# Mutating an antibody against the sulfur carrier protein ThiS

The target is ThiS from Capsulimonas, a small sulfur carrier protein. The binder is an antibody Fv, made of heavy-chain and light-chain variable domains, each numbered sequentially. All structures and outcomes here come from computational prediction and may not match real binding.

Target sequence: MKIIVNGDERACDEGATIGSFLEGRNLPSKMVVVEYNGEILRRELYGETSLSEGDVLEIVQMMAGG

Starting design: VH: QVQLVQSGAEVKKPGSSVKVSCKASGGSINDFAVSWVRQAPGQGLEWMGWIIPLLGLINYAQKFQGRVIITADESSNTAYMELNSLKSEDTAVYYCAKQDLKKIGPGRYSFSSTFDIWGQGTMVTVSS VL: DIVLTQTPLSLPVSLGDQASISCRSSQSSPDKYAENREHWYLQKPGQSPKLLIYKLSNRASGVPDRFSGSGSGTDFTLKISRVEAEDLGVYFCSQGSFISSITFGAGTKLELK

The predicted pose of the binder on its target:
Amino acid sequence: MKIIVNGDERACDEGATIGSFLEGRNLPSKMVVVEYNGEILRRELYGETSLSEGDVLEIVQMMAGG
Amino acid sequence: QVQLVQSGAEVKKPGSSVKVSCKASGGSINDFAVSWVRQAPGQGLEWMGWIIPLLGLINYAQKFQGRVIITADESSNTAYMELNSLKSEDTAVYYCAKQDLKKIGPGRYSFSSTFDIWGQGTMVTVSS
Amino acid sequence: DIVLTQTPLSLPVSLGDQASISCRSSQSSPDKYAENREHWYLQKPGQSPKLLIYKLSNRASGVPDRFSGSGSGTDFTLKISRVEAEDLGVYFCSQGSFISSITFGAGTKLELK
């Protein structure tokens, strides 16, 4: 299935979650903040949030030092 | 309703820094995001960055990354913008503006990119 | 970063005229939430900007119904059906999201002929 991530189309597996998507890209959930379909989600929700066709993710990496 | 009141006008030398305050009333600064937007004389609007104090998140415009520091102090209900290494091109009116943040459920927030309430502006003049 | 191109930059009118202001986004592949990111502001001389239209077509509180916003994809339009003296000033479109910079158009000055 296809989703939008930071403005670009990306393929992801059926049954993927935000959590599994981040793992597949080596993005530790501690180091990112995700906006899922217009909603900012806290990290506790990533593992239980299933992705669907056409979902829109905005992923911000937290930067140390500033 | 929420109001934003900014610190007074400042005159600065090139190479120095300025710190502008934005005090909120009628609501807690933890209930929304604060953006900083500047306007050079006779020019358009230029976004500098925002802070979401409740979530501990800050986003800077790339043009200002490394020169701008945006902070918030919950105890004084005040946001701050500090701009370093000032140049004459930094002469502008600096606005703070409110963006909505709405809790929709446990760990879920709606964040608006609209500026619904603006401070009165702070003129910063950089001249030798 | 996304660039917003406003046209015209100056719009001379007579009171009672229709006015139309365009805003074009450089974003090449807008997603299904693109309209939630498009807003309009009015700045009268000596004043702070004020929110006029948010999320493409919603009027802010107290904004008269002679103002309307529309658009799709990368092309957005603000219309004033009958310009009044209180409508004069500079209009800015804006676009932004959680990850992207918030960007303004260069402004359109609505002024009397």

The site centers on the target's strands, where hydrophobic Val33, Ile40 and Val60 lie among acidic Glu35, Glu39 and Glu58. Each variant is built on the best design so far, called the reference, and compared with it.

## Heavy-chain I104L

Heavy-chain Ile104, in CDR-H3, rests against target Glu39. Where does the I104L variant stand relative to the reference in predicted binding?

Result: Level with it. Leucine keeps the contact, so the branching of this side chain seems unimportant. The starting design remains the reference.

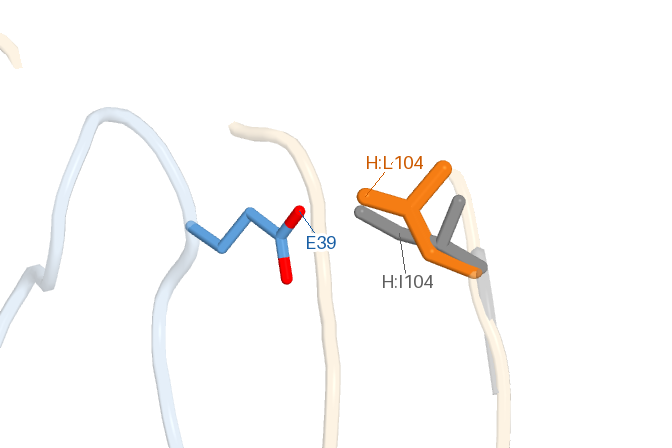
Heavy-chain I104L beside target Glu39, with the old side chain gray, the new one orange and target residues blue. The close-ups each come from a single predicted structure, whose polar contacts are dashed; the text counts only contacts that most of the models share.

## Heavy-chain R108L

Heavy-chain Arg108, in CDR-H3, forms a salt bridge with target Glu39 and lies against target Leu41 and Leu45. Would R108L change predicted binding?

Result: Yes, it is predicted to be far weaker, and the complex cannot be modelled with confidence. Leucine offers hydrophobic surface but lacks arginine's reach and charge, which probably matter here.

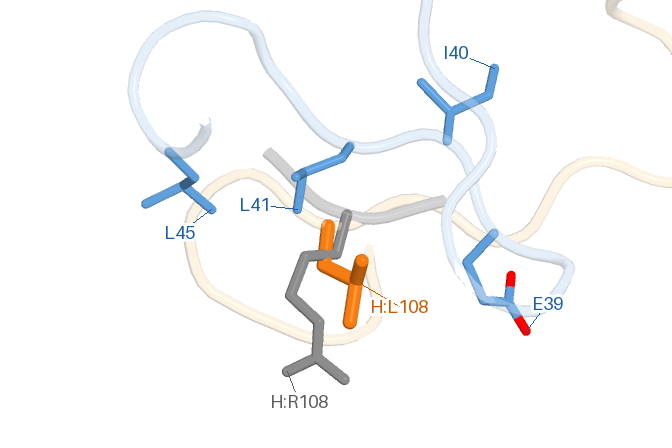
Heavy-chain R108L with target Glu39, Ile40, Leu41 and Leu45.

## Light-chain I99D

Light-chain Ile99, in CDR-L3, touches target Glu58 and Val60, and its backbone hydrogen-bonds to that glutamate. Would the I99D variant be expected to bind less well?

Result: Yes, much less well. No reliable binding arrangement emerges. A negative charge beside target Glu58 is the likely trouble.

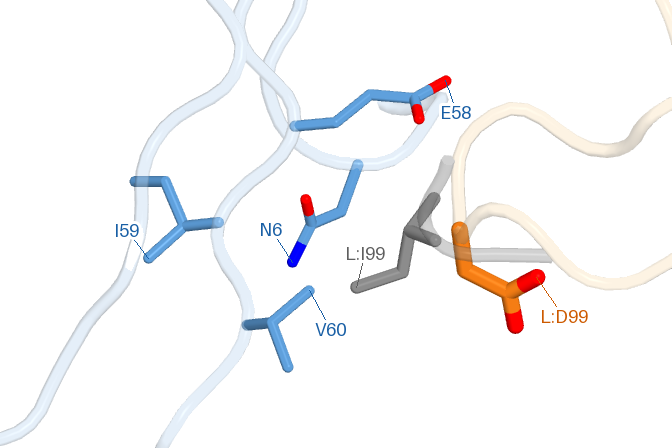
Light-chain I99D, laid onto the earlier design's pose, with target Asn6, Glu58, Ile59 and Val60.

## Light-chain K32Y

Light-chain Lys32, in CDR-L1, hydrogen-bonds to the backbone of target Gly54 and leans on target Val56. Would dropping K32Y mean missing a better binder?

Result: No, predicted binding declines sharply, and the antibody's placement becomes uncertain. A rigid ring may be a poor substitute for a flexible, positive side chain on this acidic surface.

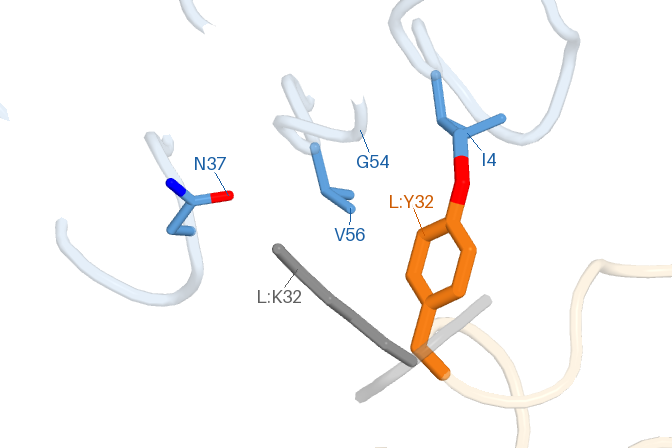
Light-chain K32Y with target Ile4, Asn37, Gly54 and Val56.

## Light-chain S100L

Light-chain Ser100, in CDR-L3, has no lasting contact with the target. After S100L, is the antibody expected to bind more or less avidly?

Result: More avidly, by the prediction. Leucine reaches target Asn6, Glu58 and Val60, plausibly filling space that serine leaves empty. Other contacts rearrange: heavy-chain Leu57 gains target Met62, while light-chain Ser97 loses its hydrogen bond to target Glu58. This variant becomes the reference.

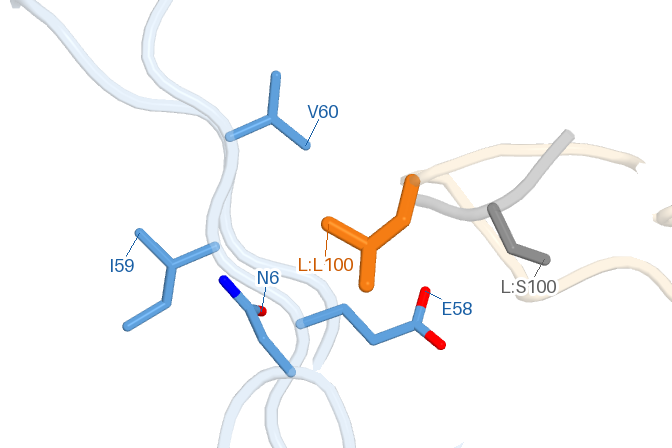
Light-chain S100L with target Asn6, Glu58, Ile59 and Val60.

## Heavy-chain G107A and light-chain Y33E

Heavy-chain Gly107, in CDR-H3, shares a backbone hydrogen bond with target Arg42. Light-chain Tyr33, in CDR-L1, covers target Asn37 and Val56. Where does the double variant stand in predicted binding?

Result: Far behind the reference, with no dependable model of the complex. Alanine may strain the loop, or glutamate may be repelled by the acidic site; the two effects cannot be separated.

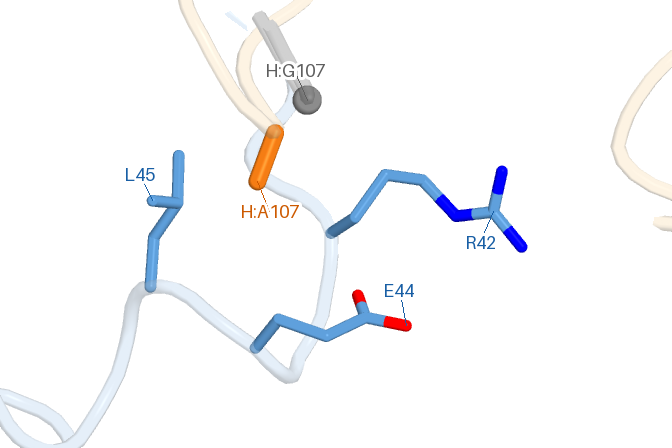
Heavy-chain G107A, laid onto the earlier design's pose, with target Arg42, Glu44 and Leu45.

## Heavy-chain S110R

Heavy-chain Ser110, in CDR-H3, only grazes target Gly38. Would S110R make the antibody bind any differently?

Result: Yes, more weakly in the prediction. Arginine does form a salt bridge with target Glu39, and the CDR-L1 contacts shift, but these changes do not explain the decline. An added salt bridge is no guarantee of improvement.

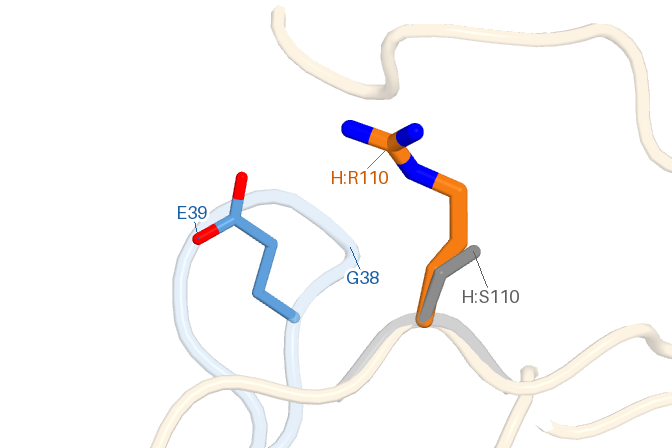
Heavy-chain S110R with target Gly38 and Glu39.

## Heavy-chain I104N

Heavy-chain Ile104 still lies against target Glu39. Would the polar I104N variant bind less well?

Result: No, it is predicted to bind about as well. Asparagine keeps the contact and adds a hydrogen bond to the glutamate, perhaps merely replacing one with water. The reference keeps isoleucine.

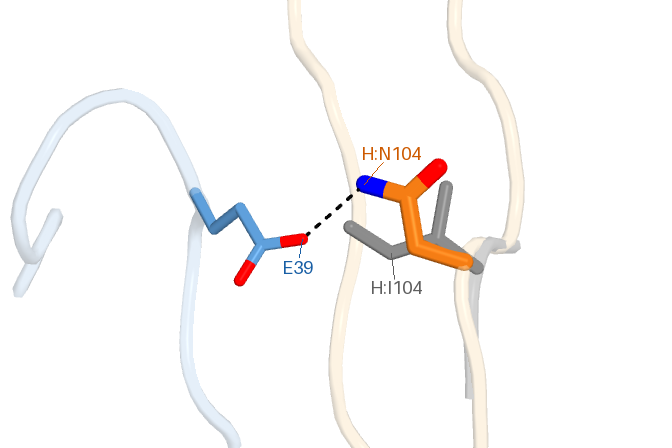
Heavy-chain I104N beside target Glu39.

## Heavy-chain V34I

Heavy-chain Val34, in CDR-H1, makes no persistent target contact. Would leaving out V34I cost us a better binder?

Result: No, predicted binding is about the same. Isoleucine does not engage the target either, and the mutation is not kept.

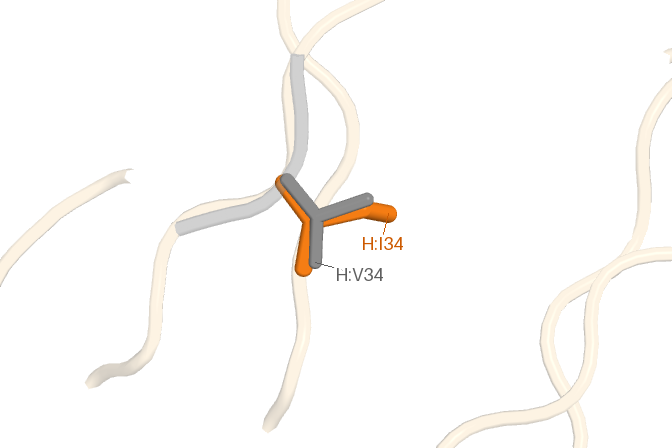
Heavy-chain V34I, with no target residue close enough to be drawn.

## Light-chain S97T

Light-chain Ser97, in CDR-L3, now just brushes target Glu58. Does S97T make binding more or less avid?

Result: Less avid, the prediction suggests. Threonine makes no stable target contact, and neighboring light-chain Phe98 loses its backbone hydrogen bond to target Glu58. The extra methyl group may disturb the loop.

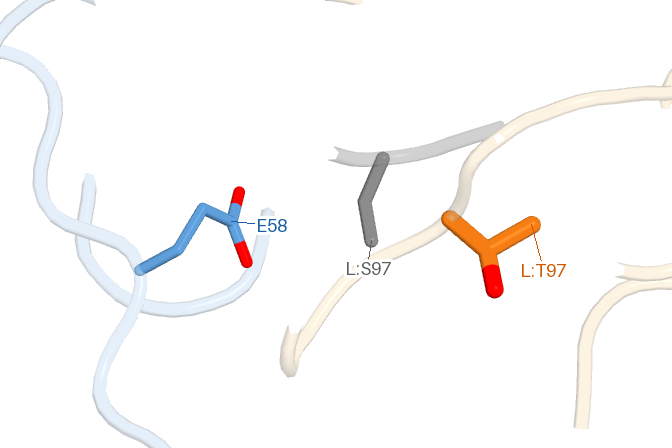
Light-chain S97T near target Glu58.

## Light-chain I99K

In the reference, light-chain Ile99 touches target Val33, Val34, Glu35, Ile40, Glu58 and Val60, with a backbone hydrogen bond to Glu58. How does I99K compare in predicted binding?

Result: It is level with the reference and is not carried forward. Lysine keeps the backbone bond but trades the other contacts for target Asn6. Since lysine is tolerated where aspartate was not, avoiding negative charge may matter more here than hydrophobicity.

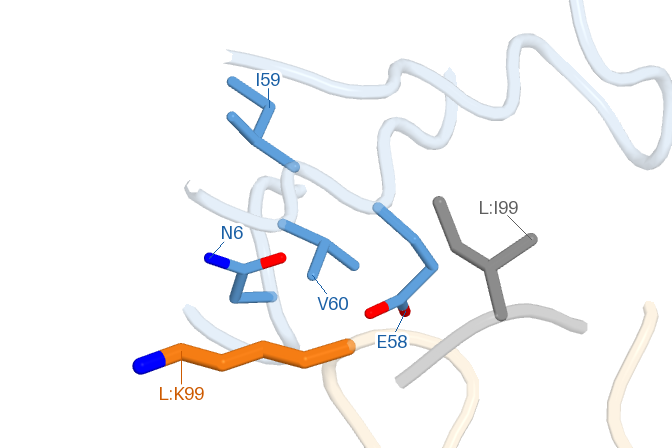
Light-chain I99K, with the old binder laid onto the new pose, near target Asn6, Glu58, Ile59 and Val60.

## Heavy-chain I52V

Heavy-chain Ile52, in CDR-H2, makes only glancing contact with target Ile40. Would I52V alter binding?

Result: Yes, it is predicted to be much weaker. Valine falls short of the target, and heavy-chain Leu55 loses its contact with target Arg42. These small changes hardly explain so large a drop; isoleucine may help support the loop.

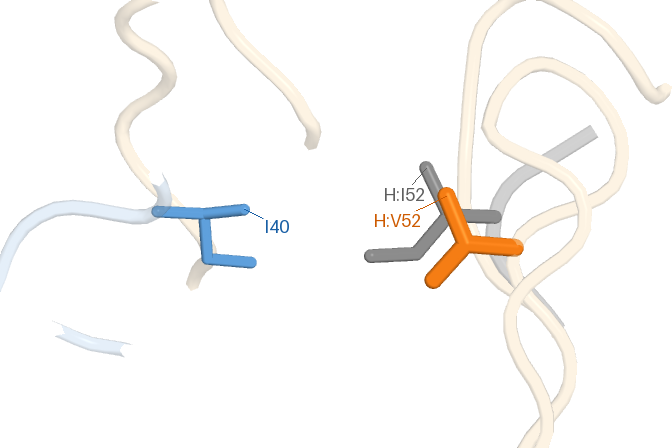
Heavy-chain I52V near target Ile40.

## Light-chain L100F

Light-chain Leu100 sits against target Asn6, Glu58 and Val60. Would the L100F variant be expected to bind less well?

Result: Yes, far less well. The antibody shifts on the target, and the ring meets target Glu35 and Ile40 instead. Heavy-chain contacts with target Leu45, Val60 and Met62 disappear. Phenylalanine seems too bulky for the space leucine fills.

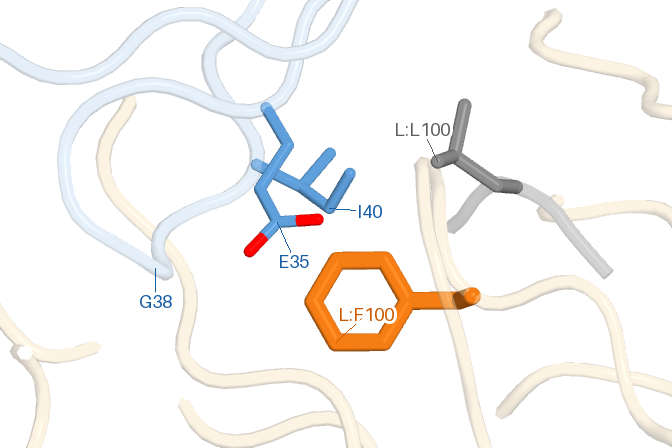
Light-chain L100F, with the old binder laid onto the new pose, near target Glu35, Gly38 and Ile40.

## Heavy-chain R108G

Heavy-chain Arg108 still pairs with target Glu39 and touches target Leu41 and Leu45. Would discarding R108G mean losing a better binder?

Result: No, predicted binding falls steeply, and the complex is again uncertain. Both leucine and glycine fare badly, suggesting a need for arginine's long, charged side chain.

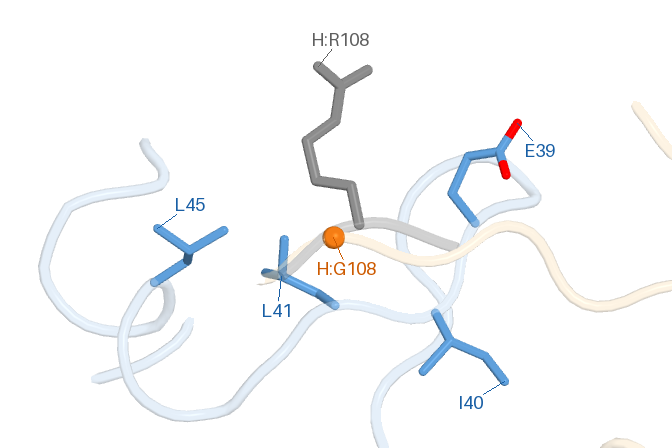
Heavy-chain R108G with target Glu39, Ile40, Leu41 and Leu45.

## Heavy-chain L57F and I104K

Heavy-chain Leu57, in CDR-H2, contacts target Val33 and Met62, while heavy-chain Ile104 meets target Glu39. With both mutations, is binding more or less avid?

Result: More avid, according to the prediction. Phenylalanine spreads across target Val33, Ile40 and Arg43, and lysine lies against target Glu39 without a salt bridge. Heavy-chain framework residues Gln65 and Ile69 now reach target Met63 and Gly65, respectively. Broader packing or a complementary charge could help, but neither mutation is tested alone. Both enter the reference.

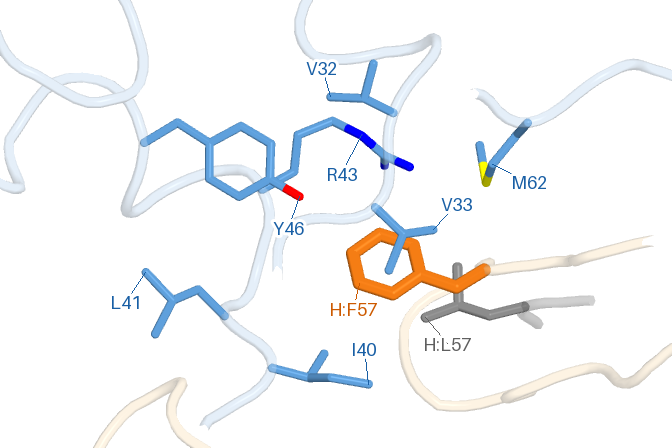
Heavy-chain L57F with target Val32, Val33, Ile40, Leu41, Arg43, Tyr46 and Met62.

## Heavy-chain S110W and light-chain Y33H

Heavy-chain Ser110 skims target Gly38, and light-chain Tyr33 rests on target Asn37, Gly38 and Val56. Where does this pair of mutations stand in predicted binding?

Result: Behind the reference. Tryptophan adds bulk without improving the contact, while histidine retains only target Asn37. Either mutation could be responsible.

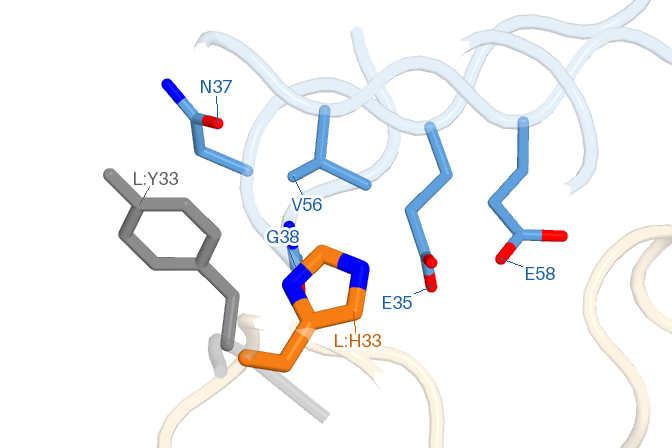
Light-chain Y33H with target Glu35, Asn37, Gly38, Val56 and Glu58.

## Heavy-chain I58W

Heavy-chain Ile58, in CDR-H2, lightly touches target Val33 and Met62. Would I58W change how the antibody binds?

Result: Yes, it is predicted to bind more strongly. Tryptophan settles against target Met62 and hydrogen-bonds to the backbone of target Met63. The backbones of heavy-chain Leu55 and Gly56 also gain hydrogen bonds to target Arg43. The large ring probably helps secure the target's tail. This variant becomes the reference.

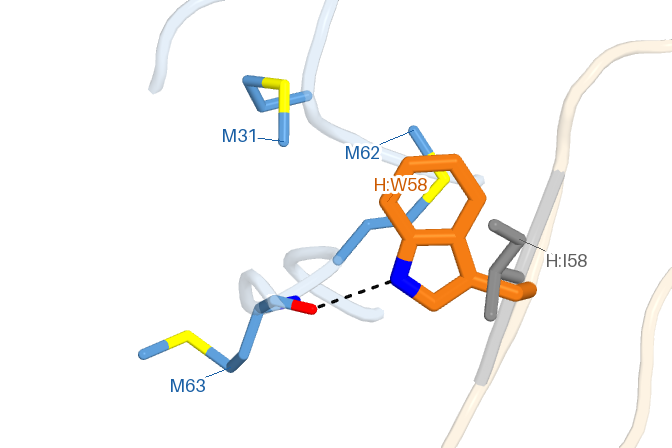
Heavy-chain I58W with target Met31, Met62 and Met63.

## The best design

The best design carries light-chain S100L and heavy-chain L57F, I58W and I104K. Its modelled interface is confident, and its predicted binding is far better than that of the starting design.

Final design: VH: QVQLVQSGAEVKKPGSSVKVSCKASGGSINDFAVSWVRQAPGQGLEWMGWIIPLLGFWNYAQKFQGRVIITADESSNTAYMELNSLKSEDTAVYYCAKQDLKKKGPGRYSFSSTFDIWGQGTMVTVSS VL: DIVLTQTPLSLPVSLGDQASISCRSSQSSPDKYAENREHWYLQKPGQSPKLLIYKLSNRASGVPDRFSGSGSGTDFTLKISRVEAEDLGVYFCSQGSFILSITFGAGTKLELK

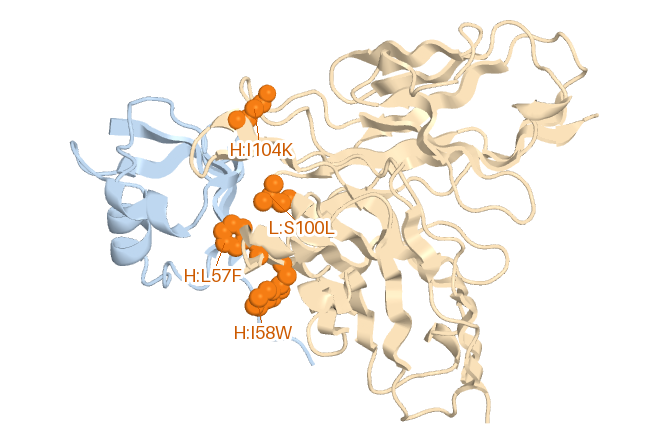
The whole final complex, with the target pale blue, the binder pale orange and the side chains that differ from the start as orange spheres.

## What this target wants from a binder

Along target Glu39 to Arg42, the predictions favor arginine at heavy-chain 108 for its salt bridge, flanked by backbone hydrogen bonds from Gly107 and Tyr109. Heavy-chain 104 accepts varied side chains.

Toward the target's hydrophobic patch and tail, they favor tryptophan at heavy-chain 58 and isoleucine at 52. Phenylalanine at heavy-chain 57 is supported only together with lysine at 104. Beside target Val60, light-chain 100 does best with leucine, a middle size between serine and phenylalanine.

The predictions also favor keeping light-chain Lys32 and Ser97, heavy-chain Ser110 and, less certainly, light-chain Tyr33. They argue against negative charge at light-chain 99, near target Glu58, and against replacing heavy-chain Arg108 with a shorter, uncharged residue.